Target, an FeS cluster biogenesis domain-containing protein from Weissella: MDLEFSDDVMMRIKKHLNADTVVVLDFDDGVGPFSKVGICSLDTAFKLVLTTKAAATPEFDAEIESNLGQVLIKDYSKEQLDQQMTVIQDDNLNLVLKGAGGILDGHMQMIDLQNK

Starting nanobody (VHH): EVQLVESGGGLVQPGGSLRLSCAASGFTISDYAMSWVRQAPGKGLEWIGRIDILGDTKYNPSLQSLVTISRDNSKNTLYLQMNSLRAEDTATYYCARGGFRDLKRLKYWGQGTTVTVSS

The site combined a largely hydrophobic patch (target Met10, Leu17, Val23 and Leu68, bordered by Lys14), the stretch from target Ser66 to Gln70, and an acidic surface formed by target Asp2, Glu4 and Glu65. Numbering is sequential along each chain. All structures and binding outcomes here were computed, not measured, with each outcome reflecting an assessment of a predicted interface. Each candidate was made from and compared with the reference, the best design so far, which at first was the starting nanobody.

## Candidate 1: Asp52Tyr, Arg101Ser and Lys107Asp

With Asp52Tyr in CDR2 and Arg101Ser and Lys107Asp in CDR3, predicted affinity decreased. Binder Arg101 and Lys107 had formed salt bridges with target Glu65 and Glu4, respectively, while Asp52 had only grazed the target. The candidate could not be placed reliably. Losing positive charge opposite an acidic surface may have hurt, but the changes could not be judged separately.

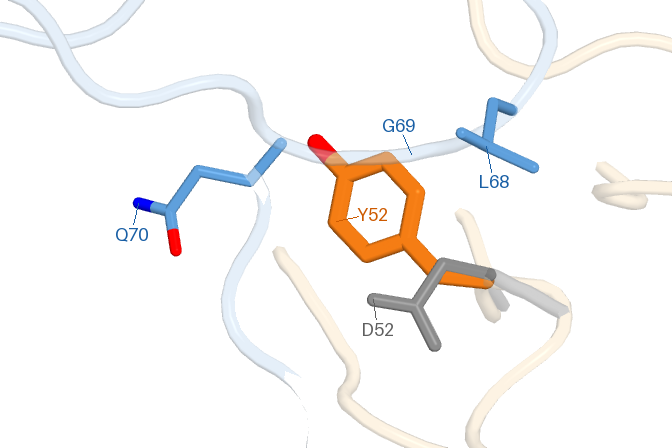
Asp52Tyr beside target Leu68, Gly69 and Gln70, with the old side chain gray, the new one orange and target residues blue. Only one of the repeated predictions is pictured each time, with dashes for its possible hydrogen bonds; a bond that most other predictions lack is treated as absent in the text.

## Candidate 2: Arg105His

Arg105His in CDR3 left predicted affinity about the same and was not kept. The arginine had formed salt bridges with target Asp2 and Glu4. Histidine instead made hydrogen bonds to target Asp2 and Gln84 while still resting against them, which may have offset the lost charge pairing.

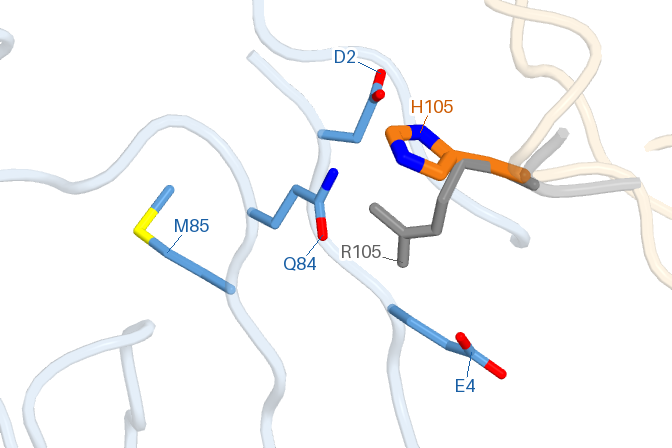
Arg105His with target Asp2, Glu4 and Gln84.

## Candidate 3: Ile53Phe, Gly99Ser and Arg101Ser

The combination of Ile53Phe, Gly99Ser and Arg101Ser was predicted to bind better and became the reference. In CDR2, Phe53 kept isoleucine's contacts with target Leu17 and Leu68 and also reached Thr21 and Val23. In CDR3, Ser99 hydrogen-bonded to target Glu65 and the Ser66 backbone, where glycine had made little contact. Binder position 101 traded its salt bridge with target Glu65 for hydrogen bonding to Asp2.

Elsewhere, binder Lys58 gained a salt bridge with target Glu65, and binder Tyr32 lost its hydrogen bond to target Asp7. No single change could be credited with the gain.

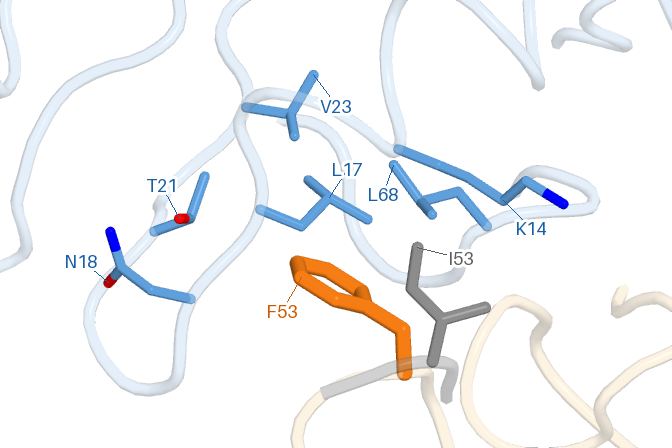
Ile53Phe with target Leu17, Thr21, Val23 and Leu68.

## Candidate 4: Asp102Arg

Asp102Arg in CDR3 decreased predicted affinity. Arginine preserved the backbone hydrogen bond to target Asp2 and added contact with Gln84, but binder Lys58 lost its salt bridge with target Glu63. That loss may have contributed, and the new positive charge found no salt bridge of its own despite the acidic surroundings.

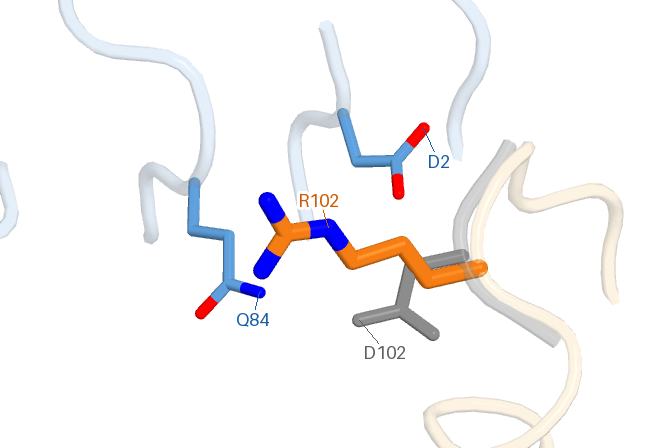
Asp102Arg beside target Asp2 and Gln84.

## Candidate 5: Asp52Ala

Predicted affinity increased with Asp52Ala, which was carried forward. Neither side chain made much contact, but the binder shifted on the target. Binder Phe53 now met target Met10 and Lys14, and binder Ala33 settled against target Asn67 while giving up backbone hydrogen bonds to Asn67 and Leu68. Binder Tyr32 also lost contact with target Met10. Removing a charge that had no partner on the target may have allowed this new fit.

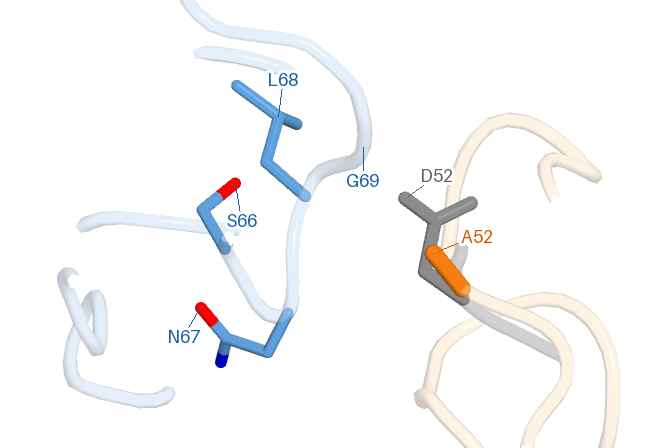
Asp52Ala near target Ser66 to Gly69, with the old binder laid onto the new pose.

## Candidate 6: Asp56Phe

The Asp56Phe candidate was predicted to bind far worse. The CDR2 aspartate had lain against target Gly69, and no dependable model of the complex emerged with phenylalanine. A bulky, nonpolar ring may not have fitted so close to the target backbone.

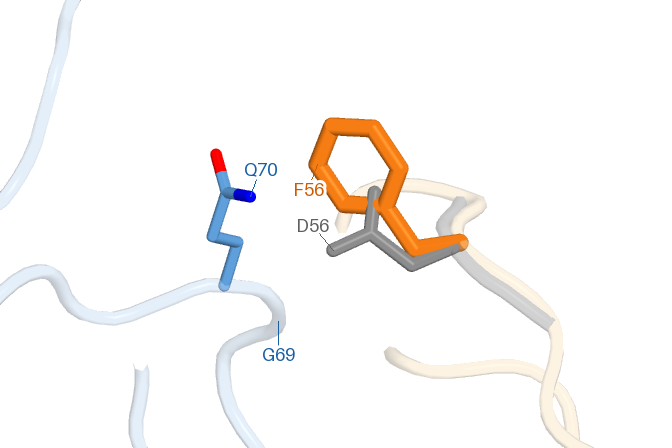
Asp56Phe near target Gly69 and Gln70, with the candidate laid onto the reference pose.

## Candidate 7: Ala52Gly

Ala52Gly caused a large decrease in predicted affinity. Alanine had only brushed target Ser66 to Gly69, and the glycine version had no reliable placement, so the contacts did not explain the result. One possibility is that glycine made CDR2 too flexible to hold its binding shape.

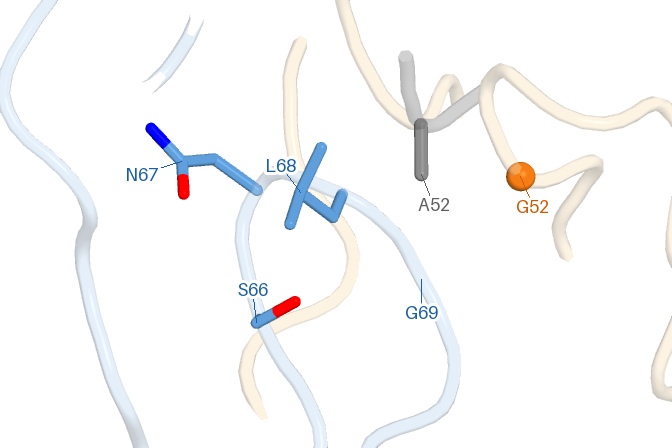
Ala52Gly alongside target Ser66, Asn67, Leu68 and Gly69.

## Candidate 8: Ala33Tyr, Phe53Asp and Phe100Arg

Together, Ala33Tyr, Phe53Asp and Phe100Arg sharply decreased predicted affinity. In the reference, binder Ala33 touched target Asn67, binder Phe53 covered the hydrophobic patch, and binder Phe100 lay across target Asp2, Glu4 and Glu65 to Asn67. The candidate's position on the target was uncertain. Disrupted nonpolar packing across the CDRs was a plausible cause, though each change's share was unknown.

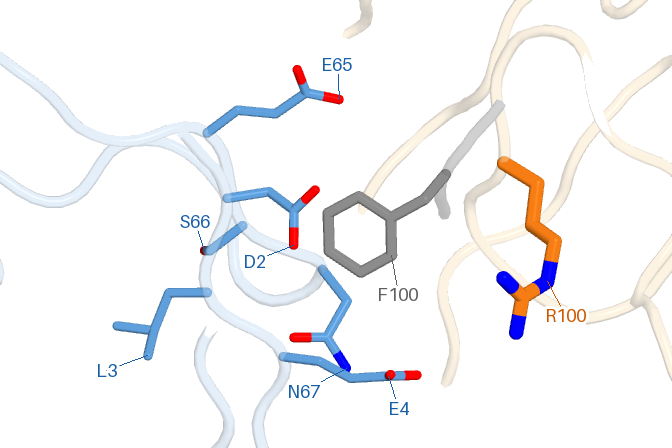
Phe100Arg near target Asp2 to Glu4 and Glu65 to Asn67, with the candidate laid onto the reference pose.

## Candidate 9: Phe53Val

Phe53Val increased predicted affinity, giving a new reference. Valine no longer reached target Leu17 but stayed against Met10, Lys14 and Leu68. Its backbone hydrogen-bonded to target Leu68 as well as Asn67, whereas phenylalanine in the shifted pose had bonded only to Asn67. The smaller side chain probably let the backbones pair more closely.

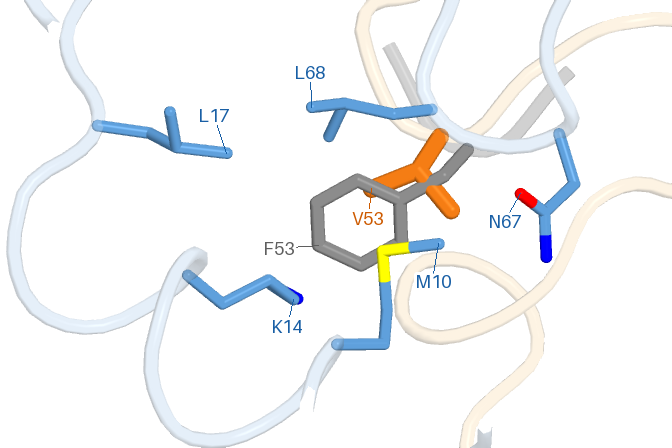
Phe53Val among target Met10, Lys14, Leu17, Asn67 and Leu68.

## Candidate 10: Val53Trp

With Val53Trp, the nanobody was predicted to bind far worse. Tryptophan reached target Leu17, but the backbone hydrogen bond to Leu68 disappeared, as did the bond from binder Arg50 to the target Ser66 backbone. The large ring seemed to gain hydrophobic contact at the expense of a close fit along the target's main chain.

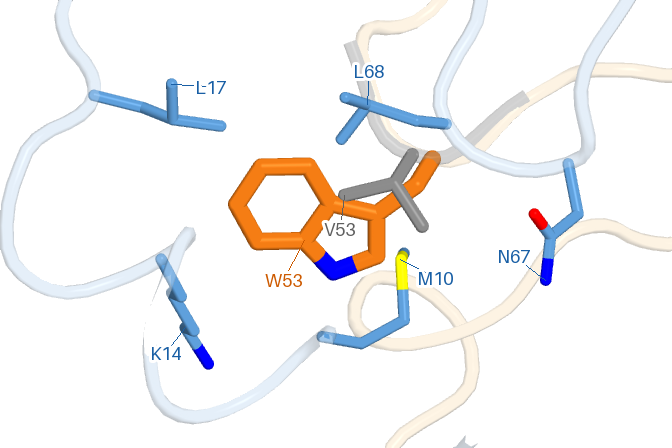
Val53Trp with target Met10, Lys14, Leu17, Asn67 and Leu68.

## Candidate 11: Ser99Gly

Predicted affinity was essentially unchanged by Ser99Gly, so serine stayed. It had rested against target Asn67, while glycine only skimmed Glu65. The serine side chain apparently contributed little in this reference.

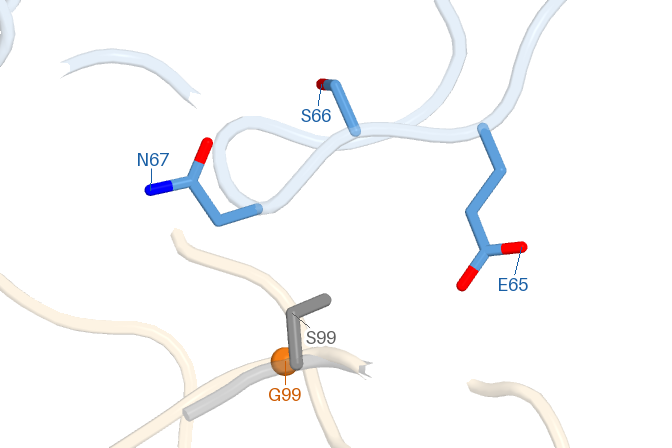
Ser99Gly next to target Glu65, Ser66 and Asn67.

## Candidate 12: Arg105His

Arg105His, made this time on the current reference, greatly decreased predicted affinity. The salt bridges with target Asp2 and Glu4 gave way to a faint contact with Glu4, and binder Phe100 lost contact with target Glu65. Histidine formed none of the replacement hydrogen bonds seen in candidate 2, which may explain why the same change was tolerated there and costly here.

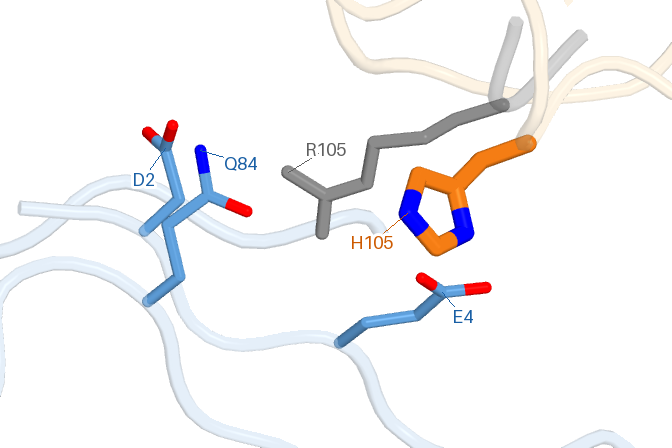
Arg105His opposite target Asp2, Glu4 and Gln84.

## Candidate 13: Leu54Phe

The nanobody carrying Leu54Phe in CDR2 was predicted to bind worse. Phenylalanine retained leucine's contacts with target Leu17 and Leu68 and added Val23. However, binder Arg50 exchanged its hydrogen bond to target Ser66 for a salt bridge with Glu65, and binder Asp56 came away from target Gly69. Accommodating the rigid ring may have disturbed the rest of CDR2.

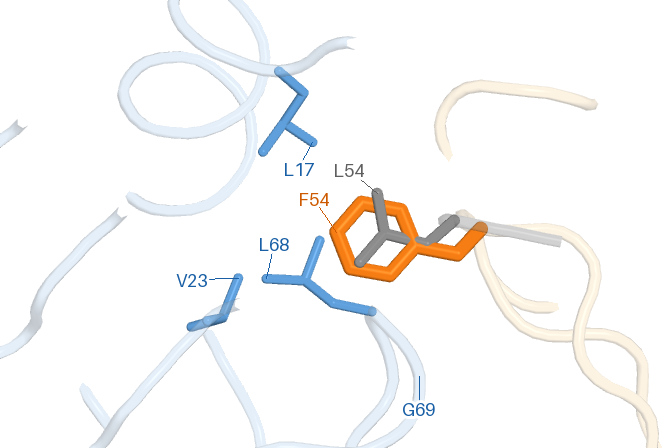
Leu54Phe with target Leu17, Val23, Leu68 and Gly69.

## Candidate 14: Leu54Asp

Predicted affinity decreased steeply with Leu54Asp. Leucine had nestled against target Leu17 and Leu68, and the aspartate version yielded no trustworthy pose. A carboxylate would be expected to fare poorly there, shedding water without finding a polar partner.

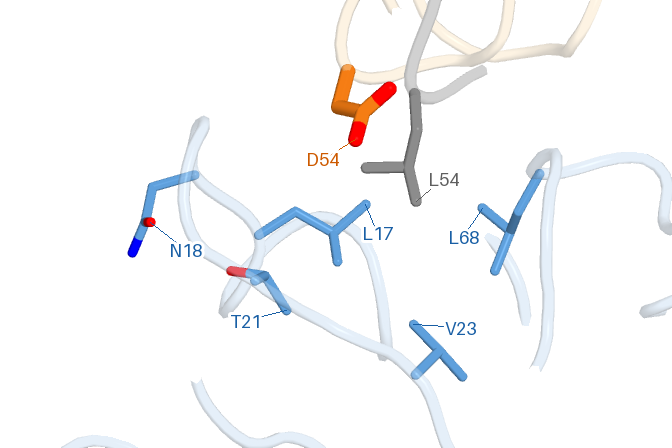
Leu54Asp near target Leu17, Thr21, Val23 and Leu68.

## Candidate 15: Leu54Met

The Leu54Met candidate was predicted to bind better and replaced the reference. Methionine held on to target Leu17 and Leu68, including the backbone hydrogen bond to Leu68, and extended to Thr21 and Val23. Its flexible, unbranched chain probably filled the patch without the rearrangement that accompanied phenylalanine.

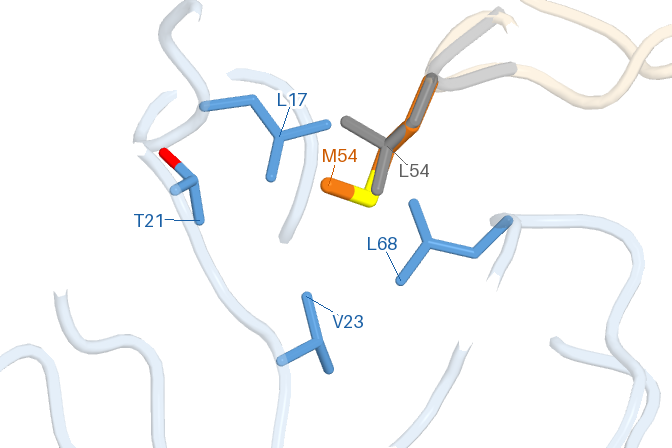
Leu54Met among target Leu17, Thr21, Val23 and Leu68.

## Candidate 16: Ser99Pro

Ser99Pro decreased predicted affinity. Proline still touched target Asn67, but neighbouring binder Phe100 lost its packing against target Ser66 and Asn67, and binder Arg50 lost its hydrogen bond to target Ser66. Proline's constrained backbone may have bent CDR3 into a less suitable shape.

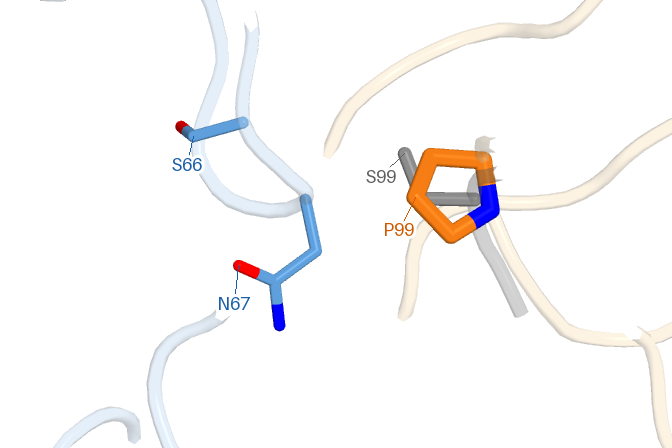
Ser99Pro beside target Ser66 and Asn67.

## Candidate 17: Val53Tyr

With Val53Tyr, the design was predicted to bind worse. Like tryptophan, tyrosine added contact with target Leu17 but forfeited the backbone hydrogen bond to Leu68. The backbone of binder Ser30 also lost its bond to target Lys14. An aromatic ring again appeared too bulky for this pose.

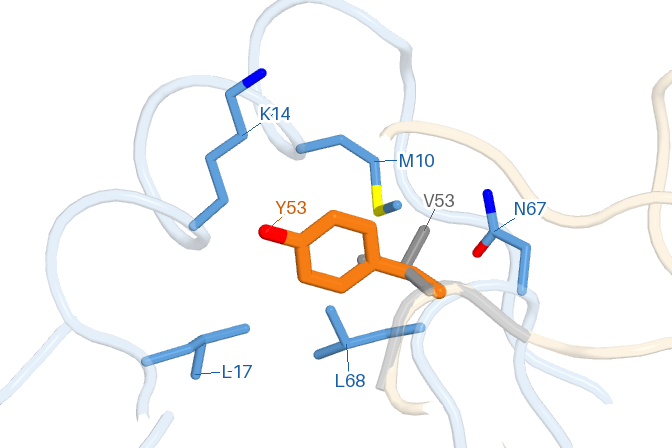
Val53Tyr with target Met10, Lys14, Leu17, Asn67 and Leu68.

## The final design and what the predictions favored

The best design overall was candidate 15: EVQLVESGGGLVQPGGSLRLSCAASGFTISDYAMSWVRQAPGKGLEWIGRIAVMGDTKYNPSLQSLVTISRDNSKNTLYLQMNSLRAEDTATYYCARGSFSDLKRLKYWGQGTTVTVSS

It differed from the start by Asp52Ala, Ile53Val, Leu54Met, Gly99Ser and Arg101Ser. It was predicted to bind far better than the starting nanobody, and its interface was modelled with confidence.

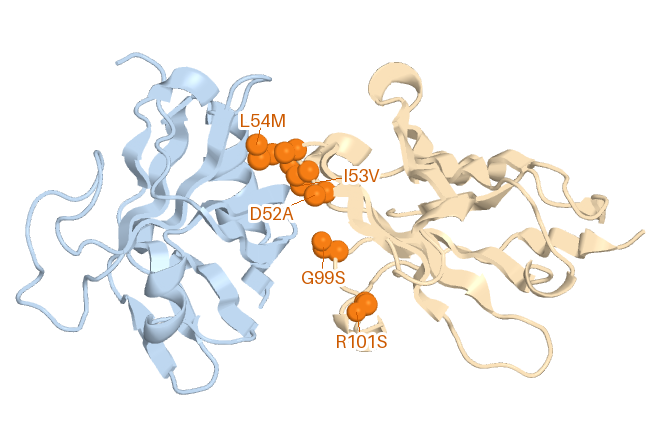
The final complex, with the target pale blue, the binder pale orange and side chains that differ from the start as orange spheres.

The predictions favored a CDR2 that paired its backbone with target Asn67 and Leu68 while covering the hydrophobic patch. That meant a small alanine at binder position 52, a compact valine at 53 and a flexible, nonpolar methionine at 54, with Asp56 against target Gly69 and Gln70. On the acidic side, they favored keeping binder Phe100 across the target strands and binder Arg105 paired with target Asp2 and Glu4. Salt bridges from binder Asp31 to target Lys14 and from binder Lys58 to target Glu65, and the hydrogen bond from binder Arg50 to target Ser66, also featured in the final model, though those positions were never varied.

The changes to avoid in this pose were aromatic rings at binder positions 53, 54 and 56, a negative charge at 54, glycine at 52, proline at 99 and histidine at 105. At positions 53 and 54, reaching more of the hydrophobic patch increased predicted affinity only when the hydrogen bonds to the target backbone survived.